# Designing a minibinder for a Thermococcus protein

The target is a nucleotidyltransferase domain-containing protein from Thermococcus sp.

Target sequence: MSIIEQLRRDFRPFKDDCMGILLYGSYVRGEATERSDVDVCLVNPKAGTYERVLERLGGKYDVKVFEELPLYIQIEVIKNHRVIYGDELELSEYFYRFRKL

Starting binder sequence: SLAERIRDLALEKIEEIFEDDEEAQEMAKEMFDAVIQLVLNDPSLSQEEKDRRAKDLLLNKLGPPPGFQEKVRRELREVEEEEAAASQ

Folding the sequences together gives this model.
């Protein structure tokens, strides 16, 4: 029943179509209210994945693609997230290399 | 050049955006500088193309939060006006 369990259930069909699926924003910062959106970030999604996610889940979650976010939001994601799906070591290496580009 | 002044402006705004978070400042400066240096140092780009790409990076890649958007646009206009006057 936790938000994490709900996200894992809802995003399971897409778990192999992204490098990562992350929770970020107010829920991770401990600042969420009943009116807060649940912010989800897709990392390096395969072609077409974002559209399929929006079609199925866009009404429940605020879904973004990491690589298309403004830099200030990318920083927030890198610093403060929970991994729903994805290899944490691979994601950590990706974020480190992303900073070096 | 206008592109170089835009880089300086962006780094200054990063300090203001992340005023209380030195780690975020350093991370953001590193990420922005890496991208804009590719533009500034690309010999195939004309100065006009460098300037246009630098503006796009400032406004869209950095993408300042709502509280900073008007300030950034105003300061960009000031830099553009100063550069235009210097070319007179």
């Amino acid at each position: 029943m936790s938000i994490i369990e709900q996200l894992r259930r809802d995003f399971r069909p897409f778990k192999d179509d992204c490098m990562g699926i992350l929770l970020y924003g107010s829920y991770v910062r401990g600042e969420a209210t009943e009116r807060s959106d649940v912010d989800v970030c897709l990392v390096n999604p395969k072609a077409g994945t974002y559209e399929r996610v929006l079609e199925r889940l866009g009404g429940k979650y605020d879904v973004k693609v990491f690589e298309e976010l403004p830099l200030y939001i990318q920083i927030e994601v890198i610093k403060n997230h929970r991994v729903i799906y994805g290899d944490e070591l691979e994601l950590s290496e990706y974020f480190y290399r992303f900073r070096k580009l | 050049s206008l592109a170089e002044r835009i880089r300086d402006l962006a780094l200054e705004k990063i300090e203001e955006i992340f005023e209380d978070d030195e780690e975020a400042q350093e991370m953001a400066k590193e990420m922005f500088d890496a991208v804009i240096q590719l533009v500034l140092n690309d010999p195939s780009l004309s100065q006009e193309e460098k300037d246009r790409r630098a503006k796009d990076l400032l406004l869209n890649k950095l993408g300042p939060p709502p509280g900073f958007q008007e300030k950034v646009r105003r300061e960009l206009r000031e830099v553009e006006e100063e550069e235009a006057a210097a070319s007179q």

Every structure and binding outcome here is a computed prediction, not a measurement.

## The binder's helices and the loop after helix 3

Does F18M/M27K make the starting design a weaker binder? Yes, it is predicted to be far weaker. The binder's F18, in helix 1, rests against the target's Y72 and I75, while M27, in helix 2, lies against the target's I75, K79 and R99. The variant cannot be placed reliably on the target. Losing an aromatic ring and bringing a positive charge near two basic residues could both hurt, but their effects cannot be separated here.

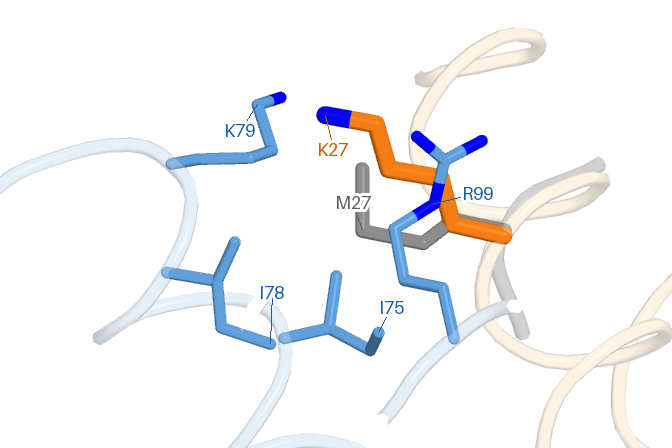
M27K beside the target's I75, I78, K79 and R99, with the old side chain in gray, the new one in orange and target residues in blue. These views use one predicted model apiece and draw its polar contacts as dashes; only those that persist from model to model count as bonds in the text.

Does predicted binding go up, go down or stay flat with A28Q/L62K? It goes down sharply. The binder's A28, in helix 2, touches the target's I75, and L62, in helix 3, touches the target's L71. No dependable complex emerges for the variant. Both mutations put long polar side chains against a greasy surface, which probably repays them poorly for shedding water, though either could be the main cause.

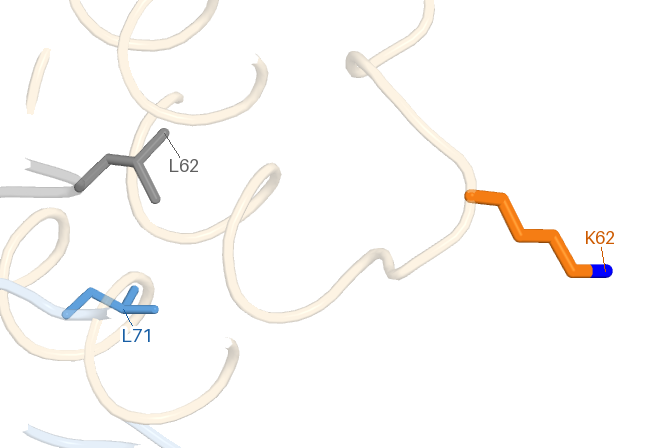
L62K near the target's L71, with the variant laid onto the earlier design's pose.

Does F18N gain or lose affinity? It loses predicted affinity. A small, polar asparagine replaces the ring that covers the target's Y72 and I75, and the binder's placement becomes uncertain. With only one mutation involved, this suggests that position 18 needs a substantial, largely nonpolar side chain.

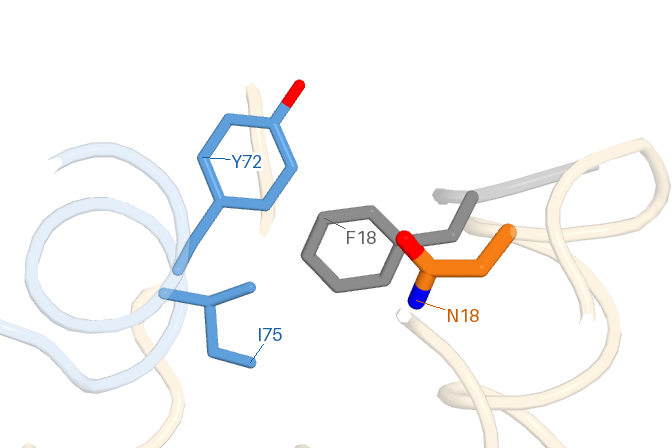
F18N with the target's Y72 and I75.

Would the K61F variant be worse at holding the target, or better? Worse, according to the prediction. The binder's K61, in helix 3, makes a backbone-to-backbone hydrogen bond with the target's L71 and also hydrogen bonds to the target's Q74. The variant has no trustworthy pose. Phenylalanine keeps the backbone groups, but its side chain cannot form an ordinary hydrogen bond, so losing the link to Q74 is a plausible cause.

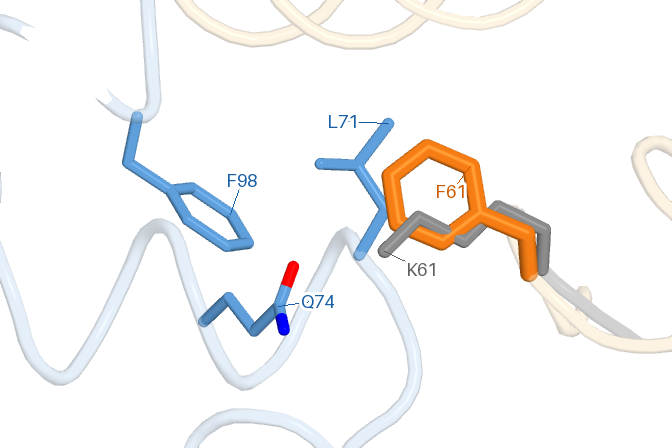
K61F with the target's L71, Q74 and F98.

Is A34F expected to weaken binding? Yes, it is. The binder's A34, in helix 2, sits against the target's L101, and with phenylalanine there the model finds no convincing arrangement. A bigger hydrophobic group might seem a natural partner for leucine, but this spot may have room for only a small side chain.

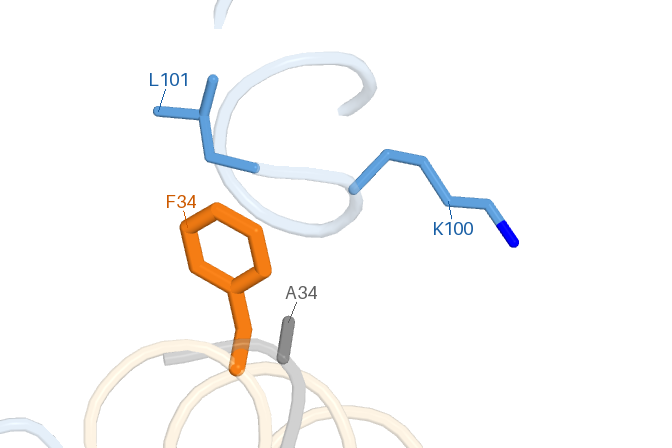
A34F with the target's K100 and L101.

Which way does G63K move predicted binding? It moves it down. The binder's G63 lies in the loop after helix 3 and only grazes the target's P70 and Y72. The lysine variant has no well-defined binding position. So light a contact explains little, but glycine allows backbone angles that other residues resist, and the loop may rely on that freedom.

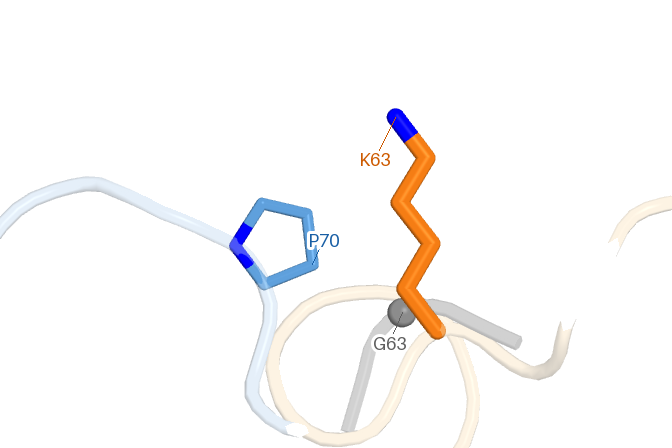
G63K near the target's P70.

Does the L62D variant gain affinity or give some up? It is predicted to give some up. The binder's L62 supplies a nonpolar partner for the target's L71, whereas aspartate is short, charged and costly to bury. The modeled complex becomes unreliable. Like the earlier variant containing L62K, this fits the idea that charge is unwelcome here.

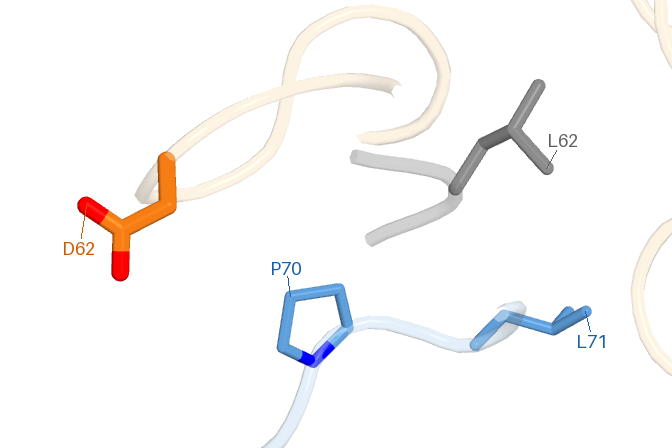
L62D near the target's P70 and L71, with the variant laid onto the earlier design's pose.

Would the binder do better or worse with A28S/P65E? Much worse, in the prediction. The binder's A28 meets the target's I75, and P65, in the loop after helix 3, leans on the target's Y72. Neither new residue's contacts can be read, because the pose is uncertain. Serine adds polarity beside isoleucine, and glutamate replaces a rigid ring that suits an aromatic face. Either or both could be responsible.

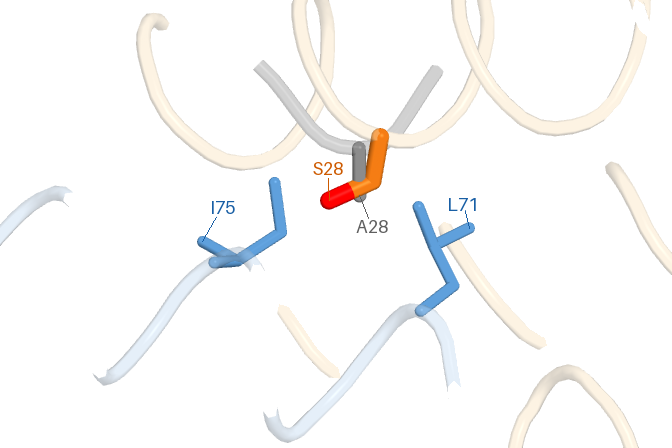
A28S with the target's L71 and I75.

## Around the target's K79, P70 and R99

Does E30P weaken the binder's hold? No, predicted binding is about the same. The binder's E30, in helix 2, forms a salt bridge with the target's R99, while proline merely brushes the target's R99 and L101. The salt bridge therefore seems dispensable in this design, perhaps because water competes for both charges. The contacts do not explain why the helix tolerates proline, and E30 stays.

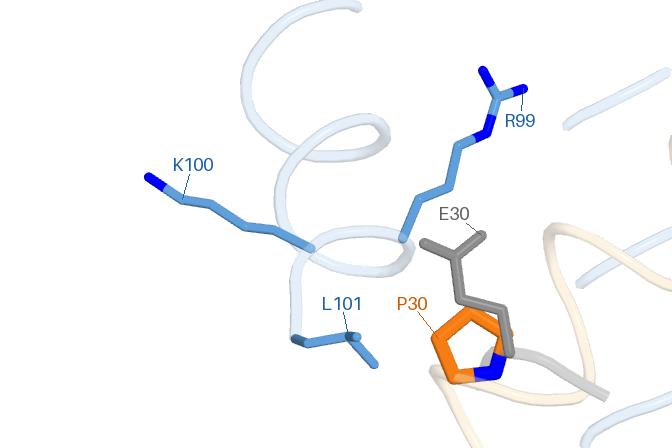
E30P with the target's R99, K100 and L101.

Is predicted binding higher, lower or level with A24I? It is lower. The binder's A24, in helix 2, makes only faint contact with the target's I75 and K79. Isoleucine might be expected to fill the gap, yet the variant cannot be positioned with confidence. Its branched side chain may crowd the site, and it offers nothing to the charged tip of K79.

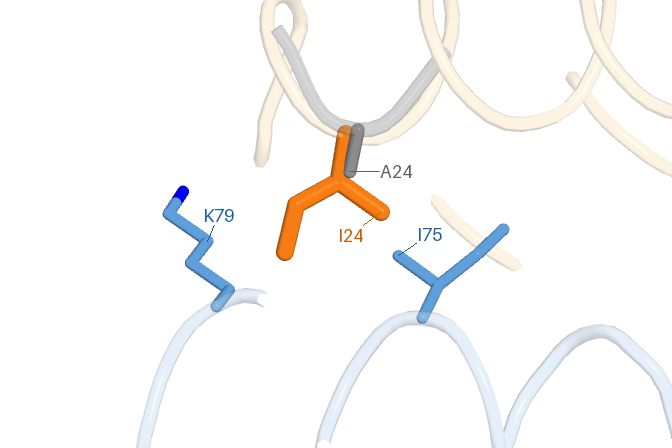
A24I with the target's I75 and K79.

Is affinity gained or lost with N60D? Neither, as the prediction hardly changes. At position 60, in the binder's helix 3, asparagine and aspartate both just skim the target's P70. They have similar shapes, and the added charge finds no evident partner. The starting sequence remains the best design so far.

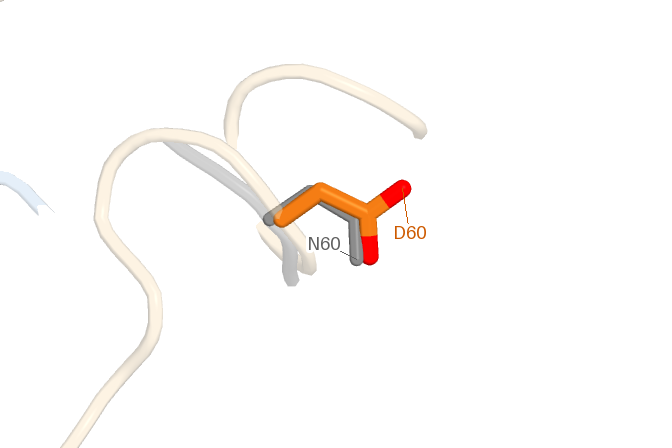
N60D, with no target residue close enough to be drawn.

Would A24S/V35R bind better or worse? Far better, by prediction. In the binder's helix 2, A24 is only in light contact with the target's I75 and K79, and V35 with the target's L101. Now S24 hydrogen bonds to K79, while R35 lies against L101 and hydrogen bonds to the backbone of the target's F98.

Serine adds a polar group with little bulk, and arginine combines a long nonpolar stem with a tip that can reach a backbone carbonyl. Both plausibly help, although neither is tested alone. This variant becomes the best design so far, and both mutations are carried forward.

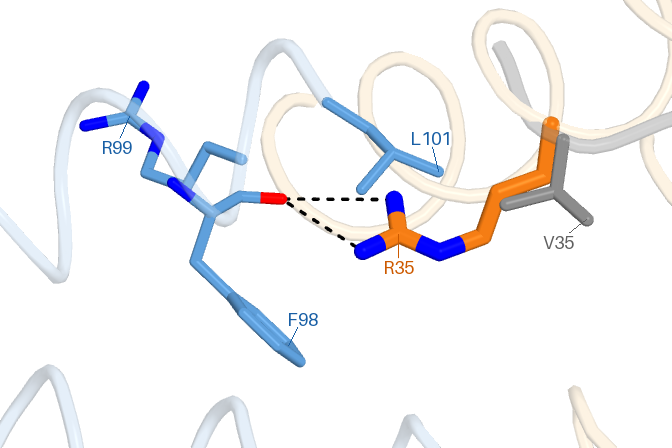
V35R with the target's F98, R99 and L101.

Does adding E23R/A34K make this a weaker binder? Yes, weaker binding is predicted. In the best design so far, E23 of helix 2 lies along the target's K79 and forms a salt bridge with it, whereas R23 scarcely reaches it. The binder's A34, now just grazing the target's R99 and K100, becomes a lysine that presses on the target's L101, and the binder's R35 loses its own contact with L101.

Added positive charge near basic target residues may hurt, as may competition for L101. Crowding at position 34 would fit A34F too, but the paired mutations leave the cause open.

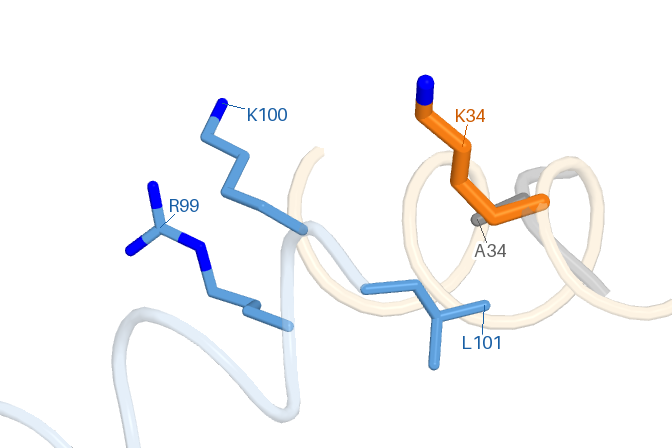
A34K with the target's R99, K100 and L101.

## Helices 1 to 3 and the target's L71 to K79

Does K61Y send predicted binding up or down, or leave it flat? It sends it up. The binder's Y61 keeps lysine's backbone hydrogen bond with the target's L71 and still hydrogen bonds to the target's Q74, but it also nestles against both residues. Elsewhere, the binder's M31 gains contact with the target's I78, and R35 settles against the target's F98.

Tyrosine seems to supply both a broad ring and a polar tip. Phenylalanine lacks that tip, which could explain K61F, although that mutation was made in the starting design. K61Y joins the best design so far.

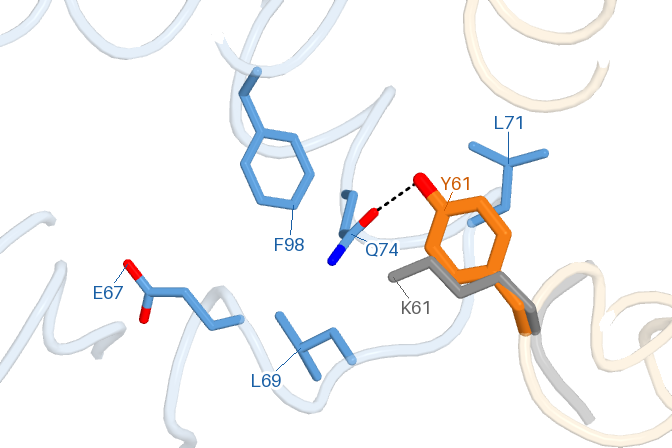
K61Y with the target's E67, L69, L71, Q74 and F98.

Does L11F gain or lose affinity for the target? Neither, since predicted affinity is essentially unchanged. Position 11, in the binder's helix 1, makes no lasting contact with the target as either leucine or phenylalanine. The larger ring adds nothing evident to the interface and is not kept.

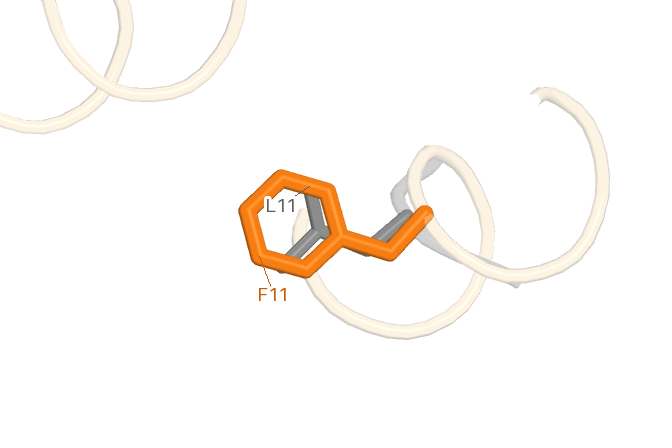
L11F, with no target residue close enough to be drawn.

Would E23D improve binding or worsen it? Neither, in the model. The binder's E23 has close contact and a salt bridge with the target's K79, while the shorter aspartate only brushes it. That bridge appears inessential, perhaps because the binder's D21 and S24 can also engage K79. Its loss alone is thus unlikely to explain E23R/A34K. Glutamate is retained.

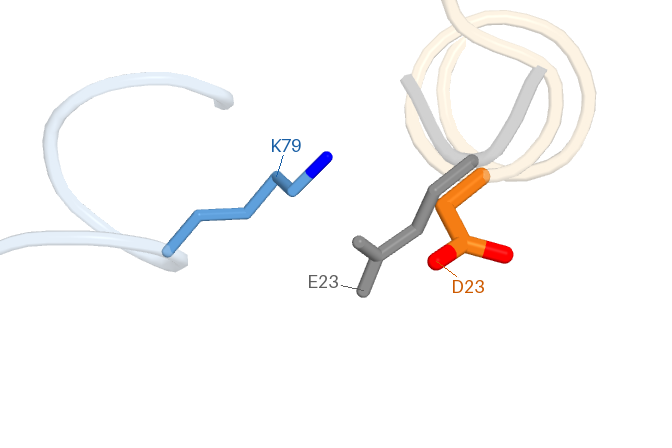
E23D with the target's K79.

Does F18Y make the binder weaker? No, it is predicted to be stronger. The binder's F18 touches the target's Y72 and I75, whereas Y18 keeps only the contact with I75. Tyrosine preserves the aromatic ring and adds a hydroxyl, but no new hydrogen bond to the target appears, so the contacts do not explain the gain. F18Y is carried into the best design so far.

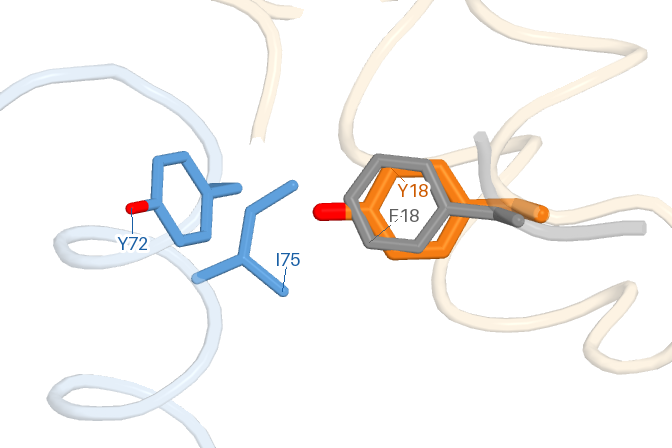
F18Y with the target's Y72 and I75.

Is predicted binding up, down or flat with Y18M? It is down. Methionine touches the target's Y72 instead of I75. The binder's A28 and L62 pick up contact with the target's L71, but its E30 no longer lies against the target's R99, nor its Y61 against the target's Q74. The interface seems to shift when a flexible chain replaces the ring. Together with F18N and F18M/M27K, this suggests a preference for an aromatic residue here, and Y18 stays.

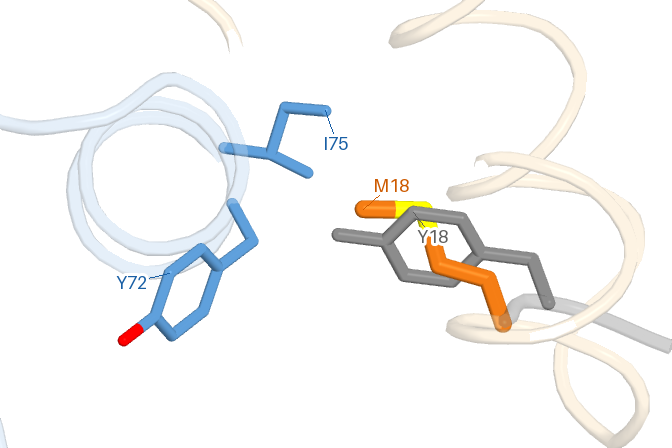
Y18M with the target's Y72 and I75.

## The whole interface

The best design overall carries F18Y/A24S/V35R/K61Y. It is predicted to bind far better than the starting design, and its interface is modeled with confidence.

Final binder sequence: SLAERIRDLALEKIEEIYEDDEESQEMAKEMFDARIQLVLNDPSLSQEEKDRRAKDLLLNYLGPPPGFQEKVRRELREVEEEEAAASQ

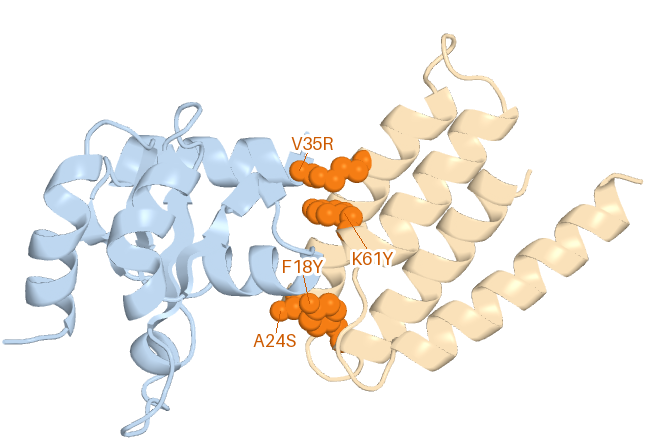
The final complex, with the target in pale blue, the binder in pale orange and side chains that differ from the start as orange spheres.

The predictions favor a nonpolar center covering the target's L71, I75, I78 and F98. The binder's M27 and M31 lie across this patch, while P65 meets the target's Y72 and L38 meets the target's L101, though none of these binder residues is changed alone. Position 18 favors an aromatic ring against the target's I75, with tyrosine the best of those tried.

Around that center, the predictions favor side chains that can hydrogen bond. Tyrosine at binder position 61 engages the target's L71 and Q74. A small serine at 24 and a long arginine at 35 are favored as a pair, reaching the target's K79 and the backbone of its F98. The binder's acidic D21, E23 and E30 complement the target's K79, R99 and K100, but the salt bridges from 23 and 30 each appear dispensable where tested.

The predictions argue against bulky side chains at binder positions 24 and 34, charge at 62, replacing G63 with lysine, and losing the ring at 18 or the polar tip at 61. With less certainty, because the mutations come in pairs, they also discourage polar residues at 28, glutamate at 65, and positive charge at 23 or 27 facing the target's K79 and R99.